Researcher: The target is a polyhydroxyalkanoic acid system protein from an unclassified Variovorax.

Target sequence: MPAREIKEIDASKSKVAACLAGKLKETSYEVTTREDSVTLRSGAITLRVFDLEESTHGTLVTVYVASAFHITQSKNMLDECQAQLEGGK

Starting nanobody, numbered sequentially along the chain: QVQLVESGGGLVQAGGSLRLSCAASGFIGGIVAQAWYRQAPGKEREWVAAILVADGDTRYADSVKGRFTISRDNAKNTVYLQMNSLKPEDTAVYYCNVLKLISEDRRRKYWGQGTQVTVSA

Modeller: All structures and binding outcomes here are computed predictions, not measurements.

Researcher: With the starting nanobody as the reference, the first trial changes leucine 101 to lysine in CDR3. What happens?

Modeller: It ranks about level, so the reference stays. Both side chains only graze the target's Met1, leaving little to gain or lose in this pose.

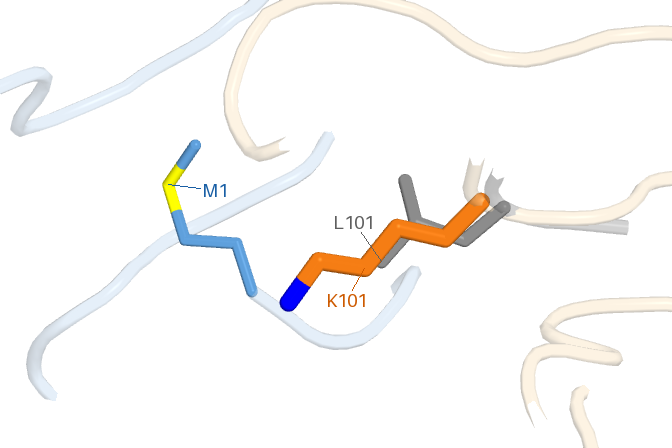
Leucine 101 to lysine near Met1, with the old side chain gray, the new one orange and target residues blue. Here and below, any dashes link polar atoms that lie close in one sampled model; some don't hold up in repeat predictions, and the text doesn't count them.

Researcher: What about leucine 52 to glutamate in CDR2, with arginine 107 to tyrosine in CDR3?

Modeller: The pair ranks lower. In the reference, Leu52 lies against the target's Arg4, Glu5 and Ile6, while Arg107 rests on its Val49 and Tyr64 and forms a salt bridge with Asp51. The variant has no reliable pose, and either change could be responsible.

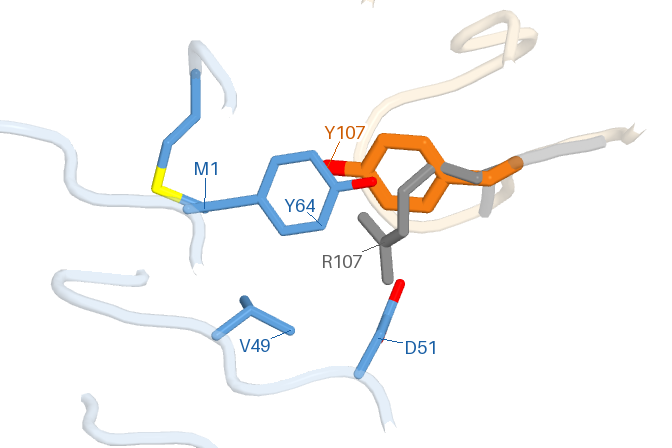
Arginine 107 to tyrosine, overlaid on the earlier pose, with target Met1, Val49, Asp51 and Tyr64.

Researcher: And arginine 107 to aspartate alone?

Modeller: Predicted affinity is lower, and the pose is uncertain. Reversing the charge probably turns attraction to the target's Asp51 into repulsion.

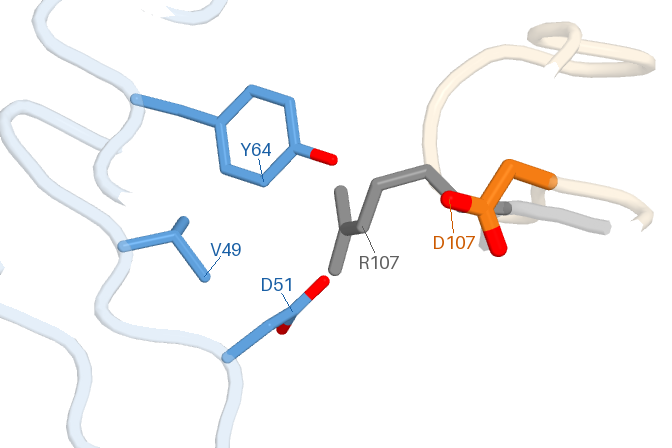
Arginine 107 to aspartate, overlaid on the earlier pose, with target Val49, Asp51 and Tyr64.

Researcher: How does leucine 52 to tyrosine fare?

Modeller: It comes out far behind in the prediction, with no dependable pose. The larger ring may not fit where leucine meets the target strand from Arg4 to Ile6.

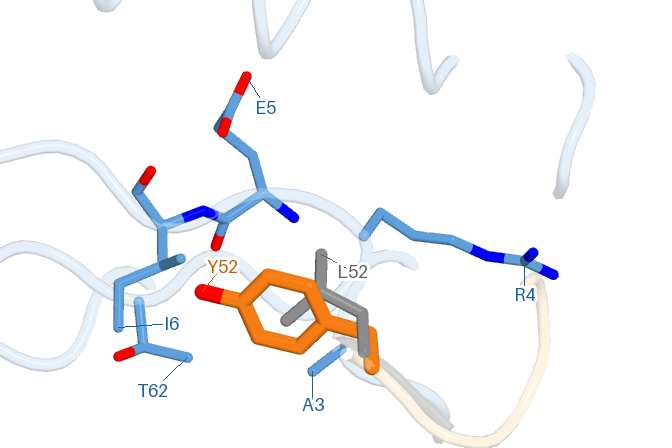
Leucine 52 to tyrosine, overlaid on the earlier pose, with target Ala3 to Ile6 and Thr62.

Researcher: What does aspartate 55 to asparagine do in CDR2?

Modeller: It ranks lower. Asp55 forms a salt bridge with the target's Arg4. Asparagine has a similar shape but no charge, which suggests the charge matters, though the variant's placement is uncertain.

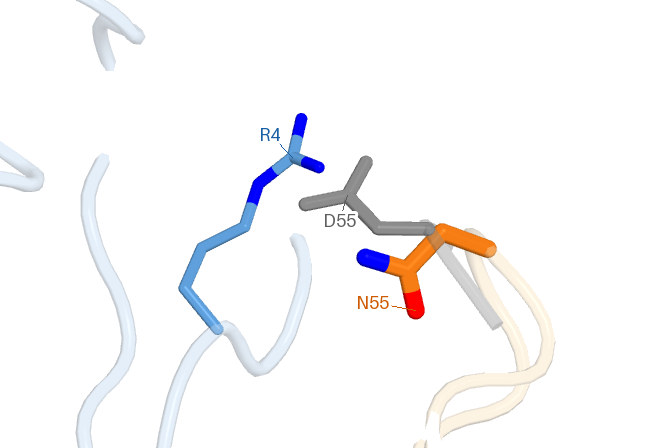
Aspartate 55 to asparagine, with target Arg4.

Researcher: And valine 32 to asparagine in CDR1?

Modeller: That comes out ahead in the prediction and becomes the reference. Val32 sits against the target's Ala3 and Tyr64. Asn32 keeps the Tyr64 contact and hydrogen-bonds to the backbone of Met1, which valine's side chain cannot do. That bond plausibly helps, and the binder's Leu99 also picks up the target's Thr62.

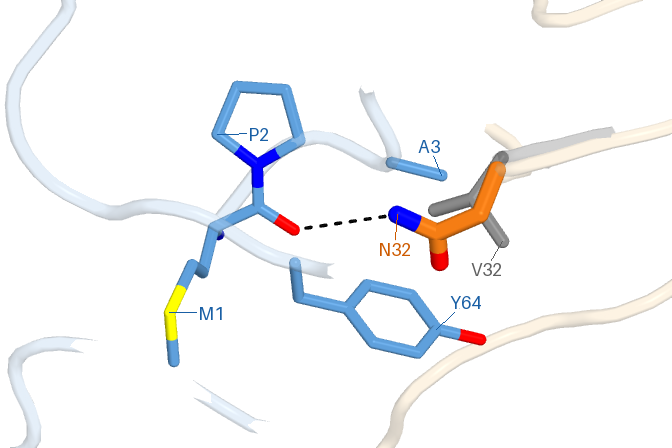
Valine 32 to asparagine, with target Met1, Pro2, Ala3 and Tyr64.

Researcher: What about alanine 33 to isoleucine in CDR1, with arginine 108 to glutamate in CDR3?

Modeller: Predicted affinity is much higher, and both changes join Asn32 in the reference. Ala33 scarcely reaches the target's Ile6, whereas Ile33 fits against both Ala3 and Ile6. Binder position 108 makes no lasting contact either way.

Elsewhere, the binder's Glu104 gains a salt bridge to the target's Arg34 and Arg107 now lies against its Glu53, while Leu99 leaves Thr62. Fuller hydrophobic packing is a plausible reason for the gain, but Glu108 could act indirectly, so neither change gets sole credit.

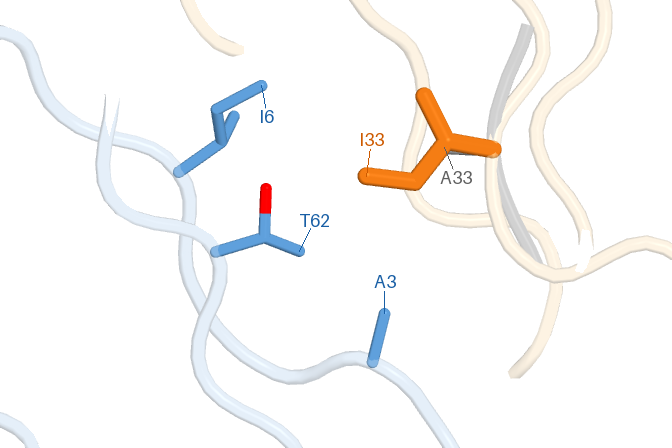
Alanine 33 to isoleucine, with target Ala3, Ile6 and Thr62.

Researcher: How does arginine 59 to glycine in CDR2 compare?

Modeller: It ranks far lower and yields no trustworthy pose. Arg59 lies along the target's Glu5 and Ile6 and forms a salt bridge with Glu5. Losing these contacts, perhaps with added backbone flexibility, seems to outweigh any relief of repulsion from the target's nearby Lys75.

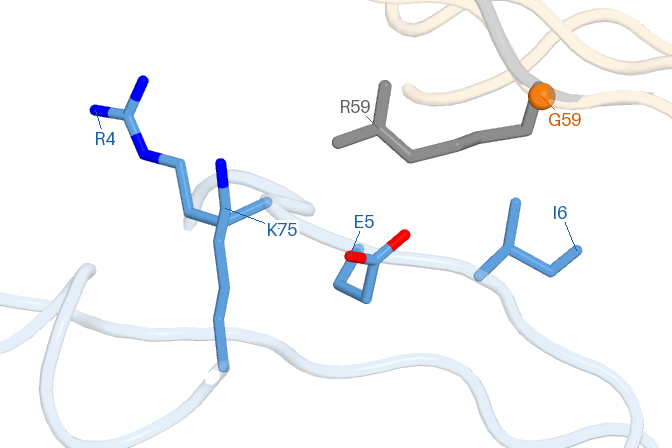
Arginine 59 to glycine, overlaid on the earlier pose, with target Arg4, Glu5, Ile6 and Lys75.

Researcher: And arginine 107 to leucine?

Modeller: Predicted affinity is much lower, with the pose unresolved. In this reference, Arg107 forms salt bridges with both Asp51 and Glu53 of the target. A nonpolar side chain is presumably a poor partner for that acidic patch.

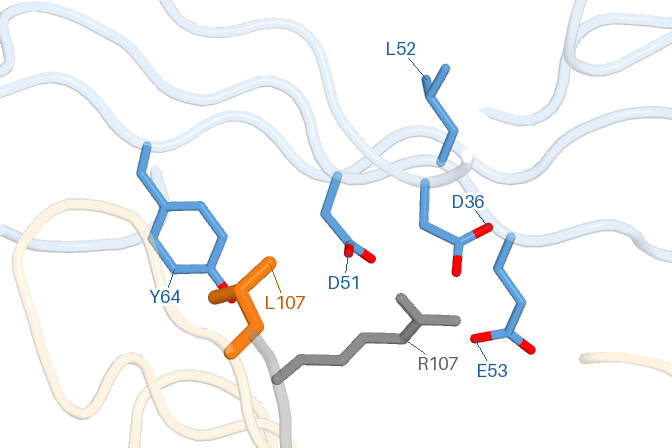
Arginine 107 to leucine, with target Asp36, Asp51, Leu52, Glu53 and Tyr64.

Researcher: What happens with isoleucine 33 to threonine, plus aspartate 105 to glycine in CDR3?

Modeller: Together they rank lower. The smaller, more polar Thr33 gives up packing on the target's Ala3 and Ile6 and only brushes Ala3 and Thr62. Asp105 lies against the target's Arg34 and pairs with its charge, whereas Gly105 just skims Ser37. Either loss could contribute.

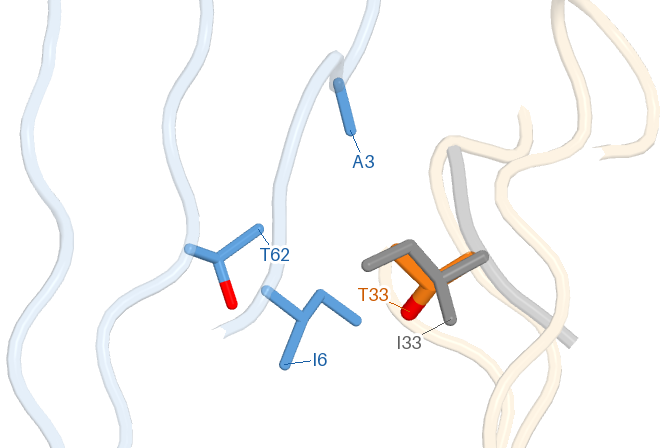
Isoleucine 33 to threonine, with target Ala3, Ile6 and Thr62.

Researcher: And leucine 101 to arginine?

Modeller: Predicted affinity is essentially unchanged, and the reference stays. Leu101 now rests on the target's Val49 and Tyr64. Arginine keeps Tyr64 and adds a salt bridge to Asp51, but the binder's Glu104 loses its bridge to the target's Arg34, and Asp105 its packing there. These effects may cancel.

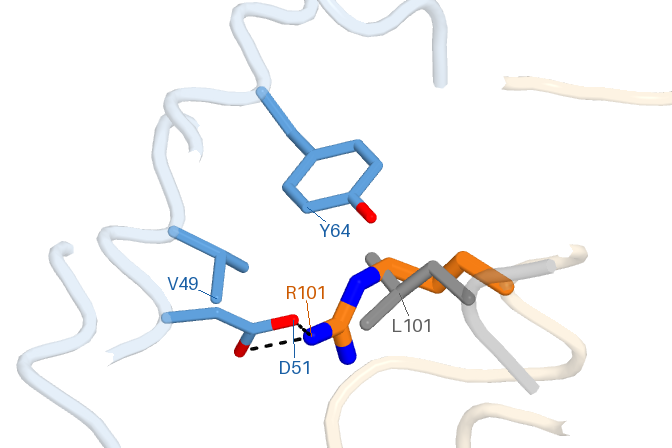
Leucine 101 to arginine, with target Val49, Asp51 and Tyr64.

Researcher: What about leucine 101 to isoleucine, with glutamate 104 to tyrosine, also in CDR3?

Modeller: They come out far behind in the prediction, without a reliable pose. Glu104 bridges the target's Arg34 and Arg41, touches Thr39 and hydrogen-bonds to Thr46. Tyrosine cannot supply that charge, though isoleucine's different branching might also disturb the packing on Val49 and Tyr64.

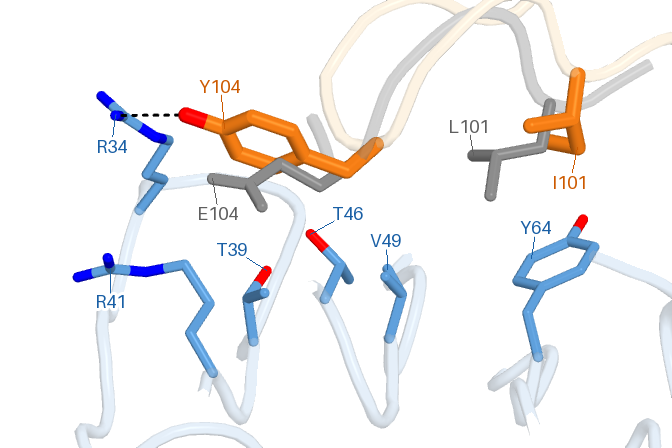
Glutamate 104 to tyrosine and leucine 101 to isoleucine, with target Arg34, Thr39, Arg41, Thr46, Val49 and Tyr64.

Researcher: And glutamate 104 to methionine alone?

Modeller: It ranks much lower. Met104 settles against the target's Thr46 and Tyr64, giving up both salt bridges and the hydrogen bond, and the binder's Asn32 loses its contacts too. New interactions, including a salt bridge from the binder's Asp105 to the target's Arg41, do not compensate. Position 104 appears to need its negative charge.

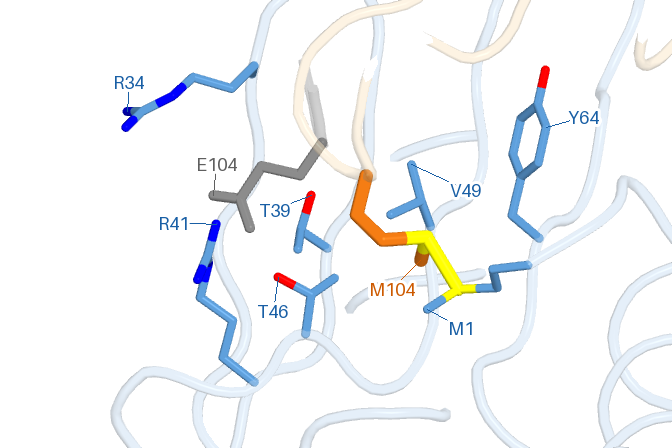
Glutamate 104 to methionine, with target residues including Arg34, Arg41, Thr46 and Tyr64.

Researcher: How about leucine 101 to alanine?

Modeller: Predicted affinity is lower. Alanine loses the target's Val49 and hardly reaches Tyr64, and the binder's Glu104 and Asp105 lose contacts with the target's Arg34. Since arginine is tolerated here, the position seems to need enough length to cover Tyr64.

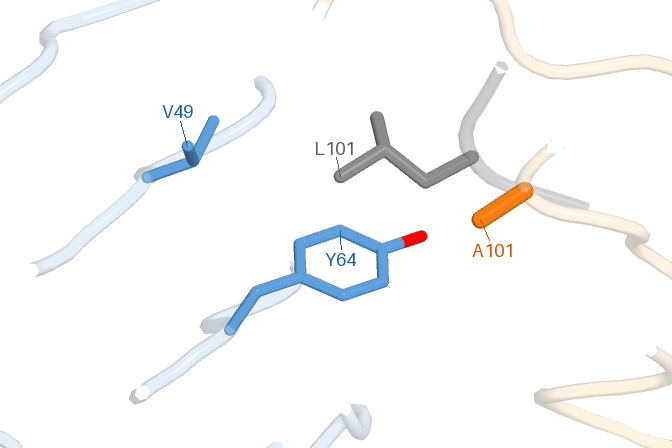
Leucine 101 to alanine, with target Val49 and Tyr64.

Researcher: And arginine 107 to histidine?

Modeller: It comes out far behind in the prediction, and its pose is uncertain. Histidine is shorter and mostly uncharged at neutral pH, so it probably cannot replace the bridges to the target's Asp51 and Glu53.

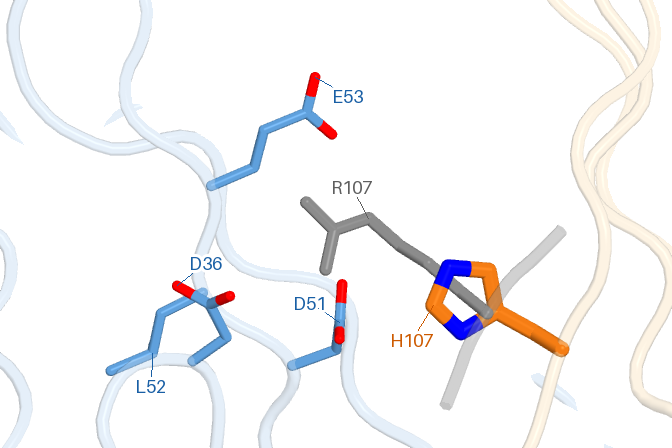
Arginine 107 to histidine, overlaid on the earlier pose, with target Asp36, Asp51, Leu52 and Glu53.

Researcher: What about asparagine 32 to leucine, with leucine 52 to isoleucine?

Modeller: The pair ranks far lower. Leu32 loses the hydrogen bond to the target's Met1 and only skims the chain's start and Tyr64, while Ile52 keeps leucine's partners. The salt bridges from binder Asp55 to target Arg4 and from binder Glu104 to target Arg34 also go. Position 32 is a suspect, but the changes are not separated.

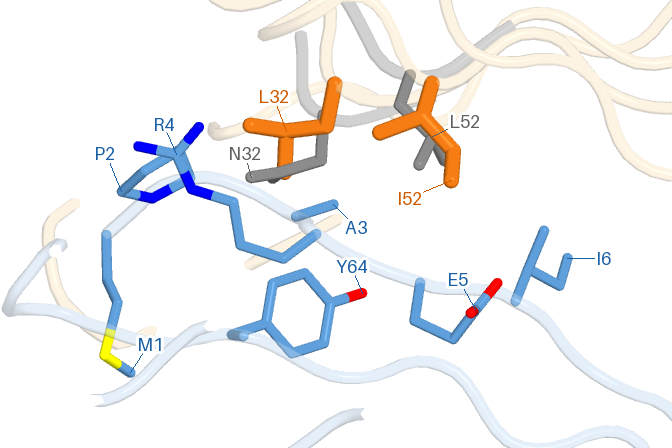
Asparagine 32 to leucine and leucine 52 to isoleucine, with target Met1 to Ile6 and Tyr64.

Researcher: And asparagine 32 to isoleucine, with glutamate 104 to glutamine?

Modeller: Predicted affinity is much lower. Ile32 keeps the target's Tyr64 but loses the Met1 bond. Neutral Gln104 forfeits both arginine bridges and only grazes the target's Thr46, and the binder's Asp105 leaves Arg34 for Thr46. Both changes remove polar contacts, so both may contribute.

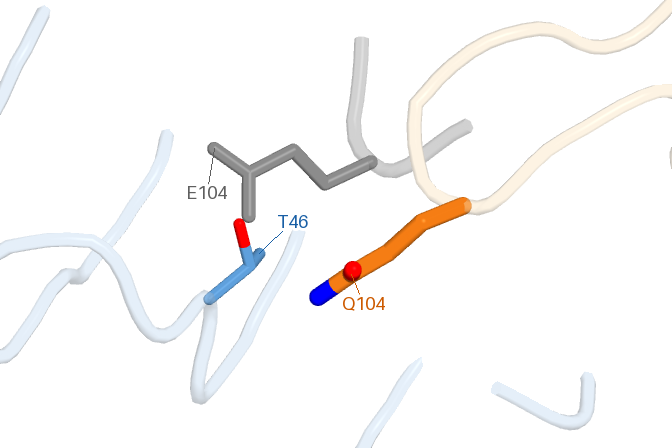
Glutamate 104 to glutamine, with the old binder overlaid on the new pose beside target Thr46.

Researcher: What does aspartate 105 to alanine do?

Modeller: It ranks about the same, leaving the reference in place. Ala105 still rests against the target's Arg34, so the salt bridge from this position looks dispensable. That hints that the earlier threonine and glycine pair suffers from Thr33 or from glycine itself, more than from the missing charge.

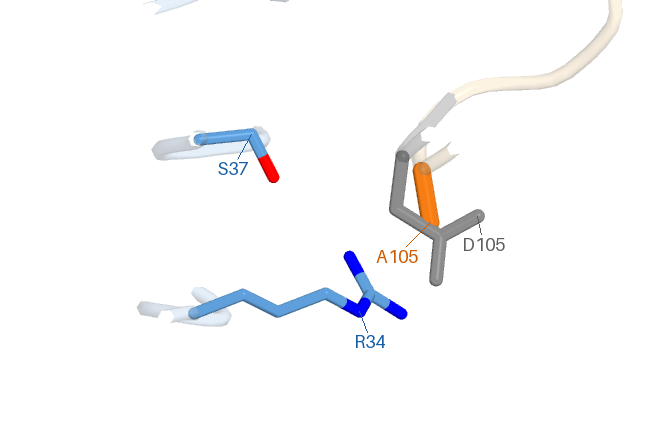
Aspartate 105 to alanine, with target Arg34 and Ser37.

Researcher: And asparagine 32 to tyrosine, with leucine 52 to tyrosine?

Modeller: They come out far behind in the prediction, with no dependable pose. The reference's contacts with the target's Met1 and its Arg4 to Ile6 stretch may be disrupted. Tyr52 alone ranks far lower on the starting design, so this says little about Tyr32.

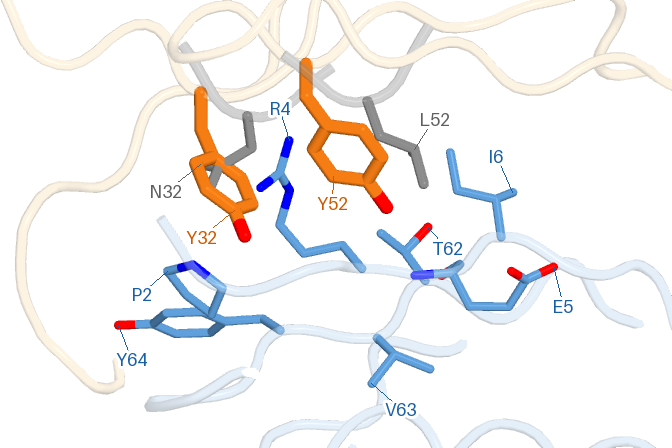
Asparagine 32 to tyrosine and leucine 52 to tyrosine, with target residues including Pro2, Arg4 to Ile6 and Tyr64.

Researcher: Which design is best overall?

Modeller: The one carrying valine 32 to asparagine, alanine 33 to isoleucine and arginine 108 to glutamate. Its predicted affinity is far higher than the starting design's, with moderate confidence in the interface.

Final sequence: QVQLVESGGGLVQAGGSLRLSCAASGFIGGINIQAWYRQAPGKEREWVAAILVADGDTRYADSVKGRFTISRDNAKNTVYLQMNSLKPEDTAVYYCNVLKLISEDRREKYWGQGTQVTVSA

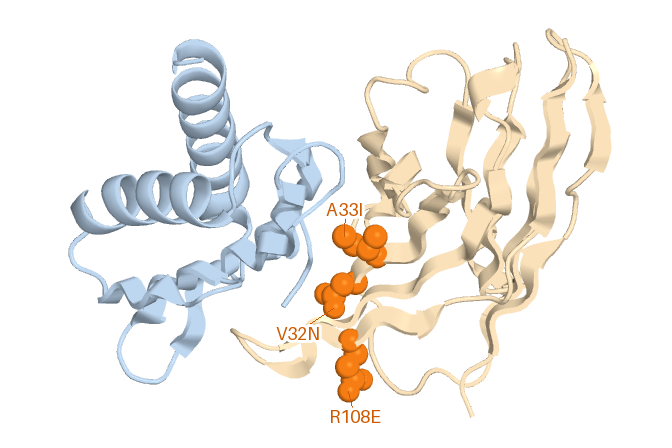
The final complex, with the target pale blue, the binder pale orange and side chains that differ from the start as orange spheres.

Researcher: What does this target want from a binder?

Modeller: The predictions favor hydrophobic packing around its Ile6, supplied by the binder's Ile33 and Leu52, alongside Trp47 and Ala50, which no trial changes. They also favor a small hydrogen-bonding side chain at binder position 32 for the target's Met1 backbone, and a long one at 101 to cover its Tyr64.

Around that packing, they favor matched charges from binder to target: Asp55 with Arg4, Arg59 with Glu5, Glu104 with Arg34 and Arg41, and Arg107 with Asp51 and Glu53. The charge at binder position 105 looks optional. The changes to avoid are neutralizing or reversing the matched charges, putting tyrosine at 52 and trimming 101 to alanine.